# Nanobody variants against a RapZ C-terminal domain

The nanobody covers a surface of a bacterial RapZ C-terminal domain-containing protein made of a helix, a neighbouring strand and a nearby loop.

Target: MDSQSAASKENVRILLFSFGFKHGVPVDANLLFDVRFLPNPYWQEDLRPKSGLQEEVSSYVVGSDQGRDFLELLEPLLLLVAAGMVRNKRDLRIGIGCTGGRHRSVAVVEALTHKLSVGSDFQVRASHRDIDKDAS

Starting nanobody: QVQLVESGGGLVRTGGSLRLSCAASGSLSDDYVTKWYRQAPGLQREWIATIFRPNAFSYASSVEGRFTGSRENEETVYLYLNNLEPEDTAVYYCEVNDYTTKKDYWGQGTQVTVSS

Modelled complex:
Amino acid sequence: MDSQSAASKENVRILLFSFGFKHGVPVDANLLFDVRFLPNPYWQEDLRPKSGLQEEVSSYVVGSDQGRDFLELLEPLLLLVAAGMVRNKRDLRIGIGCTGGRHRSVAVVEALTHKLSVGSDFQVRASHRDIDKDAS
Amino acid sequence: QVQLVESGGGLVRTGGSLRLSCAASGSLSDDYVTKWYRQAPGLQREWIATIFRPNAFSYASSVEGRFTGSRENEETVYLYLNNLEPEDTAVYYCEVNDYTTKKDYWGQGTQVTVSS
């Protein structure tokens, strides 16, 4: 019977979002992570016009040694916090920030969304607050 | 060989709703995502949502709160378009990125027209 899966979906949601620090720090997140320590694709000529939605940017950021290690540590931490939110029936809001909110934070949010979807029964939603603000 | 077919487009009044579907035929791997784009006349194609397996979603800020993705099964995903406005008028496309085969597939698109 699949009701156990459906019941898990009725619990807490994990709400991820990307943002750029230059566009303001959000005030409504339970957790915030500054990922500016990850490789910066802005300085790579071929990657600059792209965003963290594209595999080339994602591979550069979250496919790096630091990116892989960060995600491997972050996933179980987020699941621990989310399980605590189930007891309080509250959504878990997580902000991931880089300078502009277009490359690194977007790549991390997309990769985390994928990992959390595969690795848990939590309903996971994501958004990209600033992805289009510096587009030209 | 994978083929994608969008459906569910049509004419709707401002404030109305539509449900778009993207149905895949053929063999997808176990590691793929489905993305929704739209393209209005004279504008560039715009990403609007990603639907991850088994059931996670990301959204562009322009549609967040109004559009909602869902997965029916391994072959079919939906995009619910709510509170539609004339600027949502566009051809809506789905894309599948299969990370195992490294192939990308596109549908032919479905027209959404929002009248004032």
């Amino acid at each position: 019977m699949d009701s156990q899966s459906a019941a898990s979906k009725e619990n807490v949601r994990i709400l991820l979002f990307s943002f750029g620090f230059k566009h303001g720090v959000p005030v409504d997140a339970n957790l915030l992570f500054d990922v500016r320590f990850l490789p910066n694709p802005y300085w790579q000529e071929d990657l600059r016009p792209k965003s963290g939605l594209q595999e080339e940017v994602s591979s550069y950021v979250v496919g790096s040694d630091q990116g892989r290690d960060f995600l491997e540590l972050l996933e179980p931490l987020l699941l621990l916090v989310a399980a605590g939110m189930v007891r309080n029936k509250r959504d878990l809001r997580i902000g991931i920030g880089c300078t502009g909110g277009r490359h690194r934070s977007v790549a991390v949010v997309e990769a985390l969304t994928h990992k959390l979807s595969v690795g848990s029964d939590f309903q996971v939603r994501a958004s990209h607050r600033d992805i289009d603000k510096d587009a030209s | 060989q994978v083929q994608l077919v969008e459906s569910g487009g049509g004419l709707v009044r401002t404030g109305g709703s539509l449900r778009l579907s993207c149905a895949a035929s053929g063999s997808l791997s176990d590691d793929y995502v489905t993305k929704w784009y739209r393209q209005a006349p004279g504008l560039q194609r715009e990403w609007i949502a990603t639907i991850f397996r088994p059931n996670a979603f990301s959204y562009a800020s322009s549609v967040e709160g109004r559009f909602t993705g869902s997965r029916e099964n391994e072959e079919t995903v939906y995009l619910y378009l709510n509170n539609l406005e004339p600027e949502d008028t566009a051809v809506y496309y789905c894309e599948v990125n299969d990370y195992t085969t490294k192939k990308d597939y596109w549908g032919q698109g479905t027209q959404v027209t929002v009248s004032s």

Numbering is sequential along each chain rather than by an antibody scheme. Structures are computed, and each substitution's effect is inferred from the modelled interface, not measured.

The target's helix presents Glu110, Thr113, His114 and Ser117, mostly to CDR2. Its strand, at Val124 and Ala126, pairs with the CDR2 backbone, and its loop residue Leu53 meets binder Lys35 and Trp47. Each variant is built on the baseline, the best design so far.

## A56L/F57Y/Y59N

A56L/F57Y/Y59N, applied to the starting nanobody, yields a much looser predicted binder. In the baseline, binder Ala56 rests against target Ser117 and Val124, while Phe57 and Tyr59 make backbone hydrogen bonds to the target strand. The variant has no reliable pose. Leucine may crowd the strand pairing, but the three effects cannot be separated.

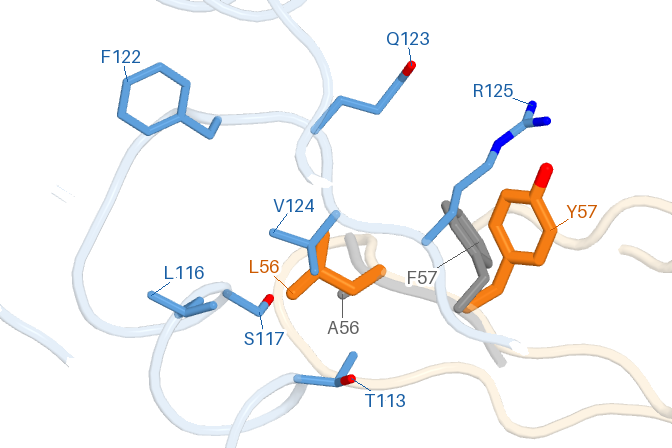
F57Y and A56L on the baseline pose near target Ser117 and Val124, with old side chains gray, new ones orange and target residues blue. Throughout, dashed lines are the polar contacts of just the one model drawn; the text goes by what most predictions agree on, which may be fewer bonds.

## R53K/S58T

A quick pass on R53K/S58T suggests it hurts binding. The model cannot place the variant with confidence. Binder Arg53 bonds to target Ser117 through its backbone, which lysine could also do. Ser58 hydrogen-bonds to target Glu110 and lies against Ala126, where threonine's extra methyl may fit poorly.

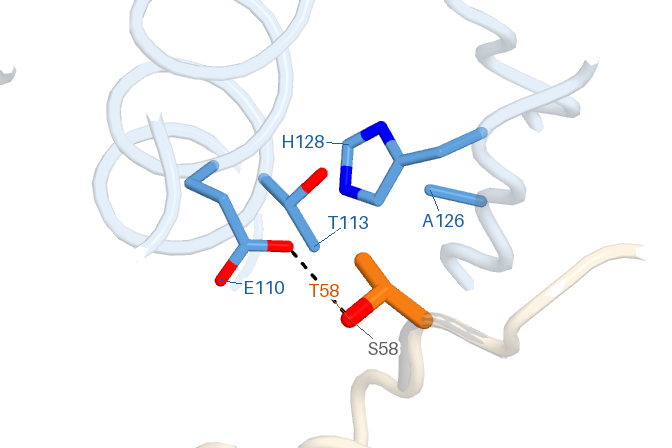
S58T beside target Glu110, Thr113, Ala126 and His128.

## K35L/R53W

The sequence containing K35L/R53W is predicted to bind far more loosely. Leucine cannot replace the hydrogen bond from binder Lys35 to the backbone of target Leu53, and tryptophan brings a large ring next to target Ser117. Either could explain why no convincing pose emerges.

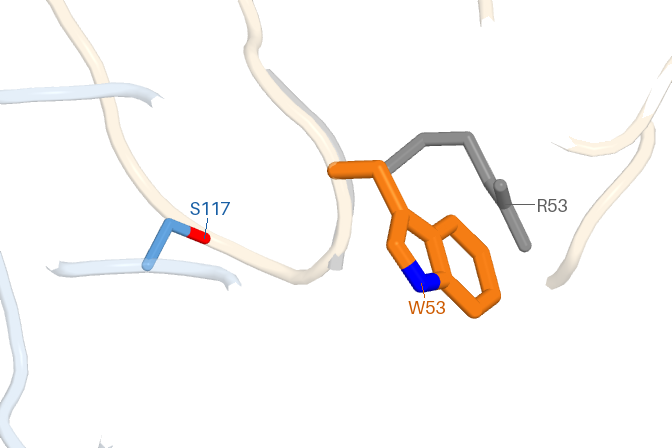
R53W on the baseline pose, near target Ser117.

## D31R/A56M

All told, the D31R/A56M variant binds much more weakly in the model. Arginine reverses the charge of binder Asp31, which hydrogen-bonds to target His114, and methionine lengthens the side chain beside target Val124. Both are plausible liabilities, though the variant's placement is uncertain.

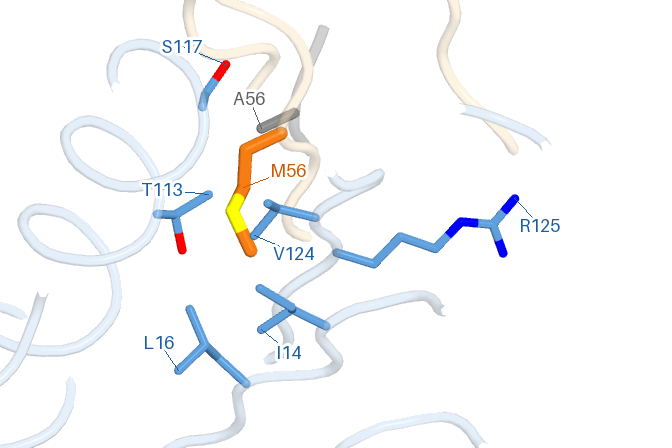
A56M on the baseline pose, near target Thr113, Ser117 and Val124.

## N55S/F57D

N55S/F57D yields a looser predicted binder. Binder Asn55 and Phe57 both bond through their backbones, to target Ser117 and the strand respectively. Aspartate favors strand geometry less than phenylalanine does and might unsettle the pairing, but there is no dependable pose to check.

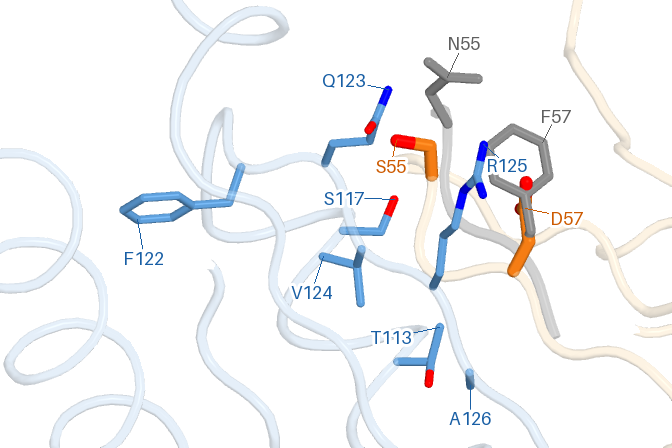
F57D and N55S on the baseline pose, near target Ser117, Val124 and Ala126.

## A56Y/K102N

On a quick pass, A56Y/K102N is predicted to hurt binding badly. The complex is unresolved. Binder Lys102, in CDR3, only grazes target Glu55, so suspicion leans toward tyrosine, a third bulky replacement for Ala56, although the lost charge may also matter.

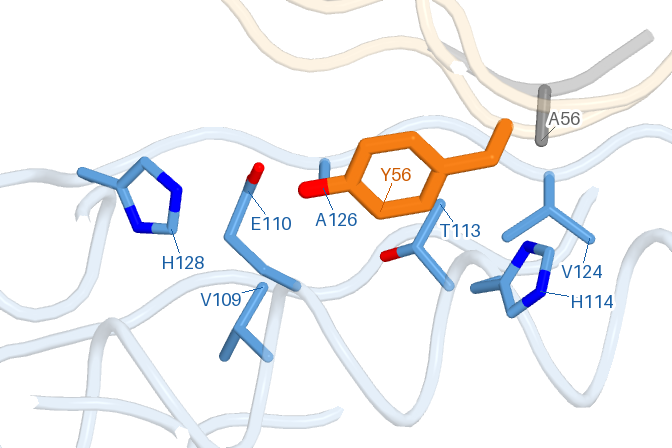
A56Y on the baseline pose, near target Glu110, Thr113 and Val124.

## F57V/S58T

The sequence containing F57V/S58T binds more loosely in the prediction. Again no pose is trustworthy. Valine suits strands and could keep the backbone bonds of binder Phe57. Threonine at 58 now appears in two weaker variants, hinting that the space by target Glu110 and Ala126 is tight.

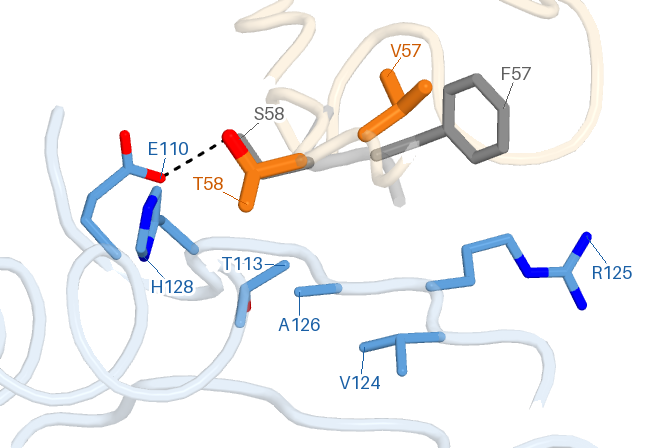
S58T and F57V near target Glu110, Val124 and Ala126.

## F52K/A56V/S58Y

All told, F52K/A56V/S58Y is predicted to bind far more weakly. Lysine removes the ring that binder Phe52 lays across target Glu110, Thr113 and His114, while two small neighbours grow. With no settled pose, the loss cannot be traced to one substitution.

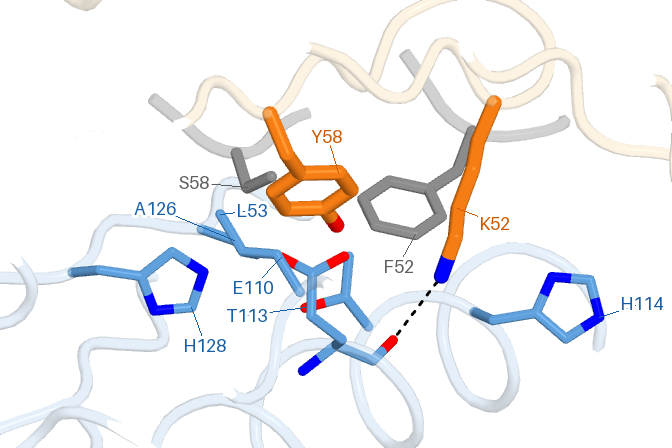
F52K and S58Y near target Glu110, Thr113, His114 and Ala126.

## F52H/R53K/N97T

F52H/R53K/N97T yields a tighter predicted binder and becomes the baseline. Binder His52 covers the same three helix residues as phenylalanine and adds a hydrogen bond to target Glu110, so a polar ring seems to suit this polar patch. Lys53 keeps the backbone bond to target Ser117, and Thr97 brushes target Glu55, where asparagine had no lasting contact. The new bond is a likely, though not isolated, contributor. Lys53's presence here also points to S58T as the trouble in R53K/S58T.

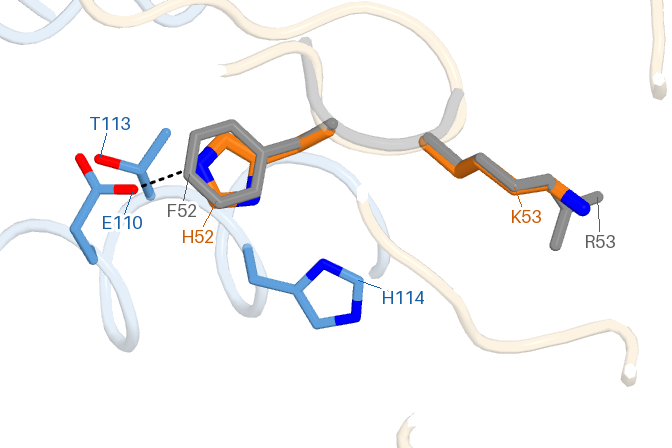
F52H and R53K with target Glu110, Thr113 and His114.

## P54K/Y99K

A quick pass on P54K/Y99K suggests it helps binding greatly, and both lysines carry forward. Binder Pro54 rested on target Ser117, whereas Lys54 forms a salt bridge with target Asp121. Binder Tyr99 lay against target His114, whereas Lys99 pairs with target Glu55. Long, positive side chains reaching two separate acids plausibly outweigh the packing that binder His52 loses against target Glu110.

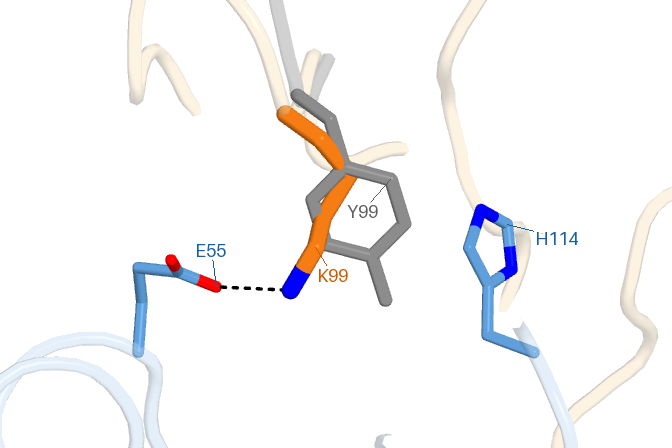
Y99K with target Glu55 and His114.

## K53Y/N55T/S58T

The sequence containing K53Y/N55T/S58T is expected to bind far more loosely. In this baseline, binder Lys53 lies along target His114 and Val118, and Asn55 touches target Gln123 and pairs with the Val124 backbone. The variant cannot be positioned reliably. Its ring and two branched side chains may crowd these contacts and the bond from position 58 to target Glu110.

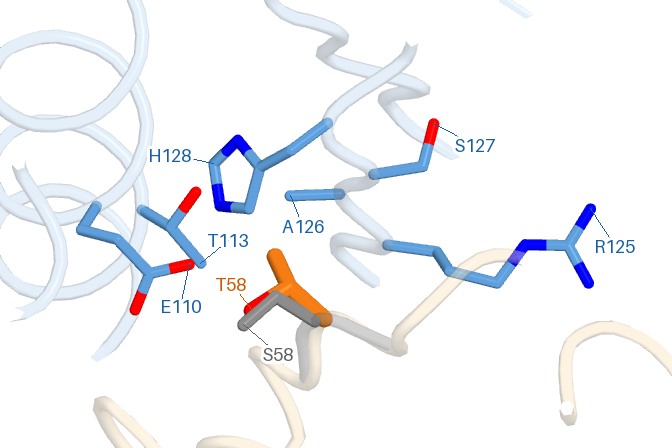
S58T on the baseline pose, near target Glu110, Thr113 and Ala126.

## S58D/Y59M

All told, the S58D/Y59M variant is modelled to bind much more weakly. Aspartate puts a negative charge where binder Ser58 bonds to target Glu110, inviting repulsion. Methionine removes the Tyr59 ring that rests on target Arg125. These remain inferences, since no clear pose results.

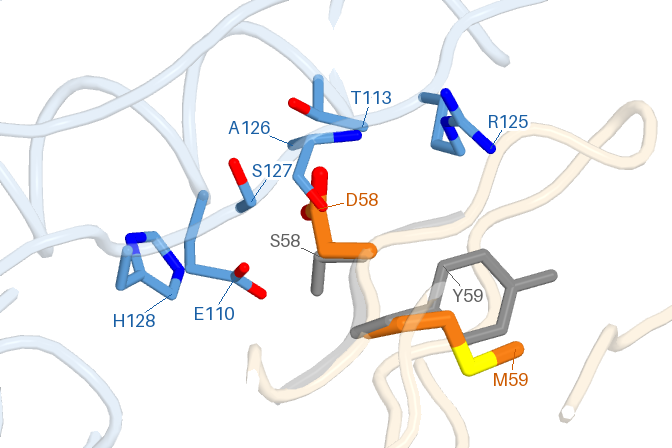
S58D and Y59M on the baseline pose, near target Glu110, Arg125 and Ala126.

## Y32Q/K53Y

Y32Q/K53Y yields a much looser predicted binder. Its placement is doubtful. Binder Tyr32 only skims target His114, while position 53 has now held an aromatic ring in three much weaker variants. A flexible, basic chain may fit better beside target Ser117 and Val118.

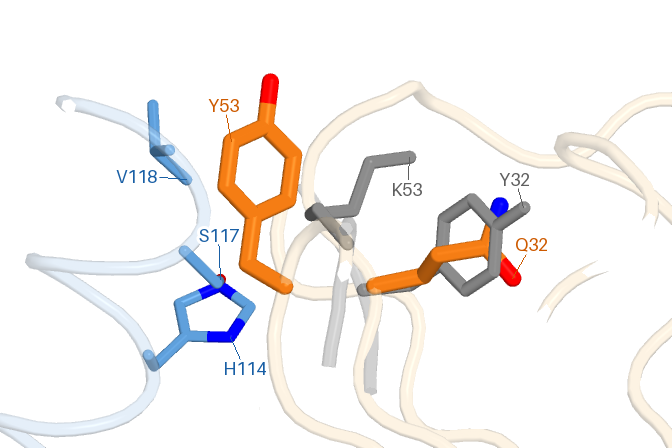
K53Y and Y32Q on the baseline pose, near target His114, Ser117 and Val118.

## K35W/F57M/S58F

On a quick pass, K35W/F57M/S58F is predicted to hurt binding severely. The nanobody docks differently. Binder position 35 leaves the target Leu53 backbone for His114 and Ser117. Met57 loses the strand pairing, and Phe58 sits on target Phe122 and Gln123 instead of bonding to Glu110. The new packing apparently does not repay the lost hydrogen bonds.

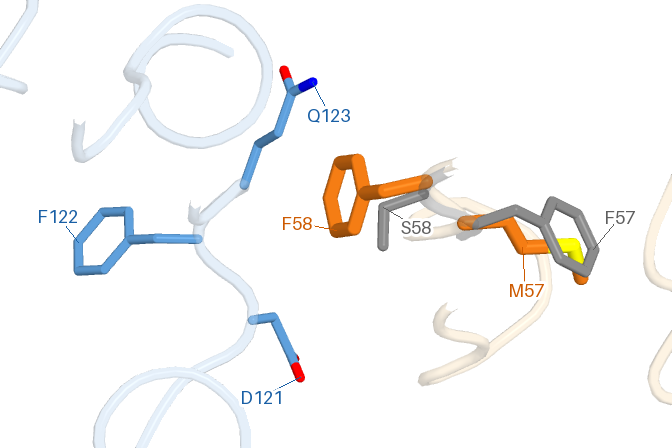
S58F and F57M near target Asp121, Phe122 and Gln123, with the old binder overlaid on the new pose.

## D30S/F57V

The sequence containing D30S/F57V is predicted to bind more tightly and is the new baseline. Binder position 30 has no steady contact either way. Val57 keeps the backbone bond to target Ala126 but not to Val124. Binder Lys54 gains a bond to the target Ser120 backbone, while Thr50 loses its bond to Glu110 and Asn55 releases Gln123 and Val124. These mixed changes do not clearly explain the gain. Valine's acceptance does cast further suspicion on S58T in F57V/S58T.

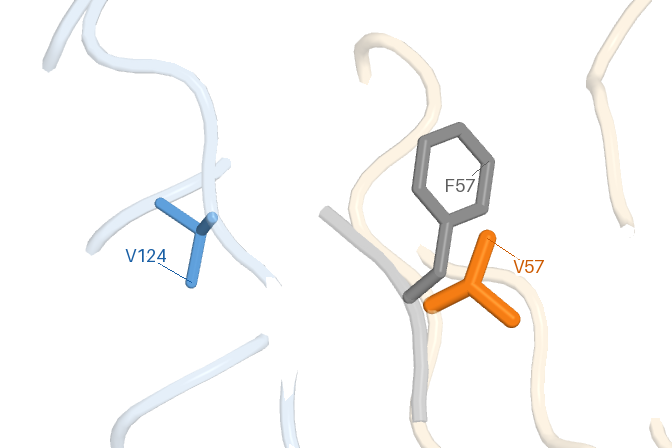
F57V beside target Val124.

## T50N/S58F

All told, T50N/S58F binds far more weakly in the model. No credible pose appears. Binder Thr50 only lightly contacts target Leu53 and Glu110, whereas replacing Ser58 with phenylalanine removes a hydrogen bond and adds bulk, making it the likelier cause.

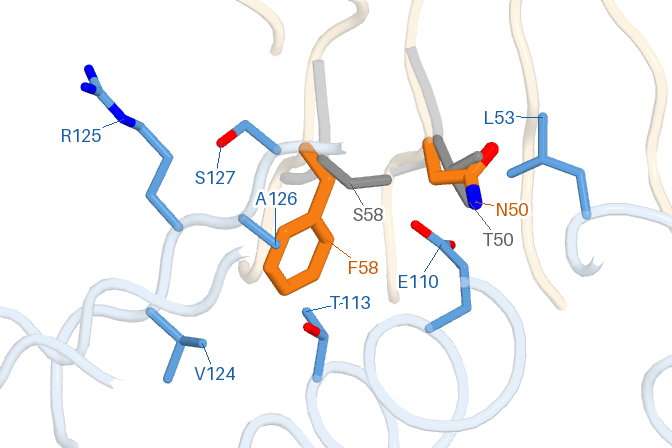
S58F and T50N on the baseline pose, near target Leu53, Glu110 and Ala126.

## L28I/D104T

L28I/D104T yields a tighter predicted binder and is kept. Neither binder position holds a steady target contact before or after. Binder Thr50 regains its hydrogen bond to target Glu110, so the effect may be indirect, but the contacts do not show how.

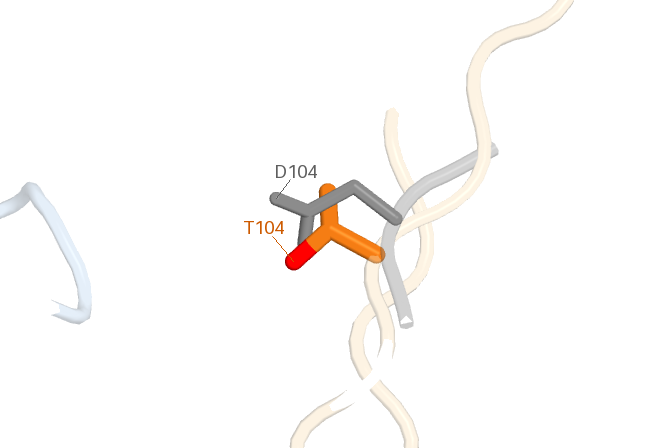
D104T, with no target residue close enough to be drawn.

## What this target wants from a binder

The best design carries L28I/D30S/F52H/R53K/P54K/F57V/N97T/Y99K/D104T. It has a confidently modelled interface and is predicted to bind far better than the start.

Final nanobody: QVQLVESGGGLVRTGGSLRLSCAASGSISSDYVTKWYRQAPGLQREWIATIHKKNAVSYASSVEGRFTGSRENEETVYLYLNNLEPEDTAVYYCEVTDKTTKKTYWGQGTQVTVSS

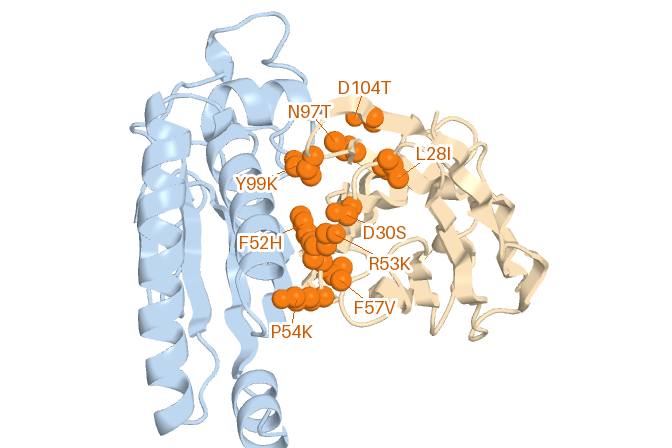
The final complex, target pale blue and binder pale orange, with side chains that differ from the start as orange spheres.

The predictions favor a polar centre on the target helix. Binder Thr50, His52 and Ser58 all hydrogen-bond to target Glu110, and His52 and Asp31 bond to target His114. Alongside, binder Val57 and Tyr59 pair with the target strand through their backbones, with Val57 bonding to both Val124 and Ala126 in the final model.

Around this centre, they favor complementary charges: binder Lys54 for target Asp121, Lys99 and Lys102 for target Glu55, and framework Glu64 for target Arg125. Binder Lys35 and Trp47 hold target Leu53.

They also favor keeping alanine at binder position 56 and serine at 58. Every variant enlarging either fares worse, even with threonine at 58. Aromatic rings at 53 and hydrophobic replacements for Lys35 likewise appear only in much weaker predicted binders. These substitutions always come with others, so they are patterns to avoid rather than proven individual causes.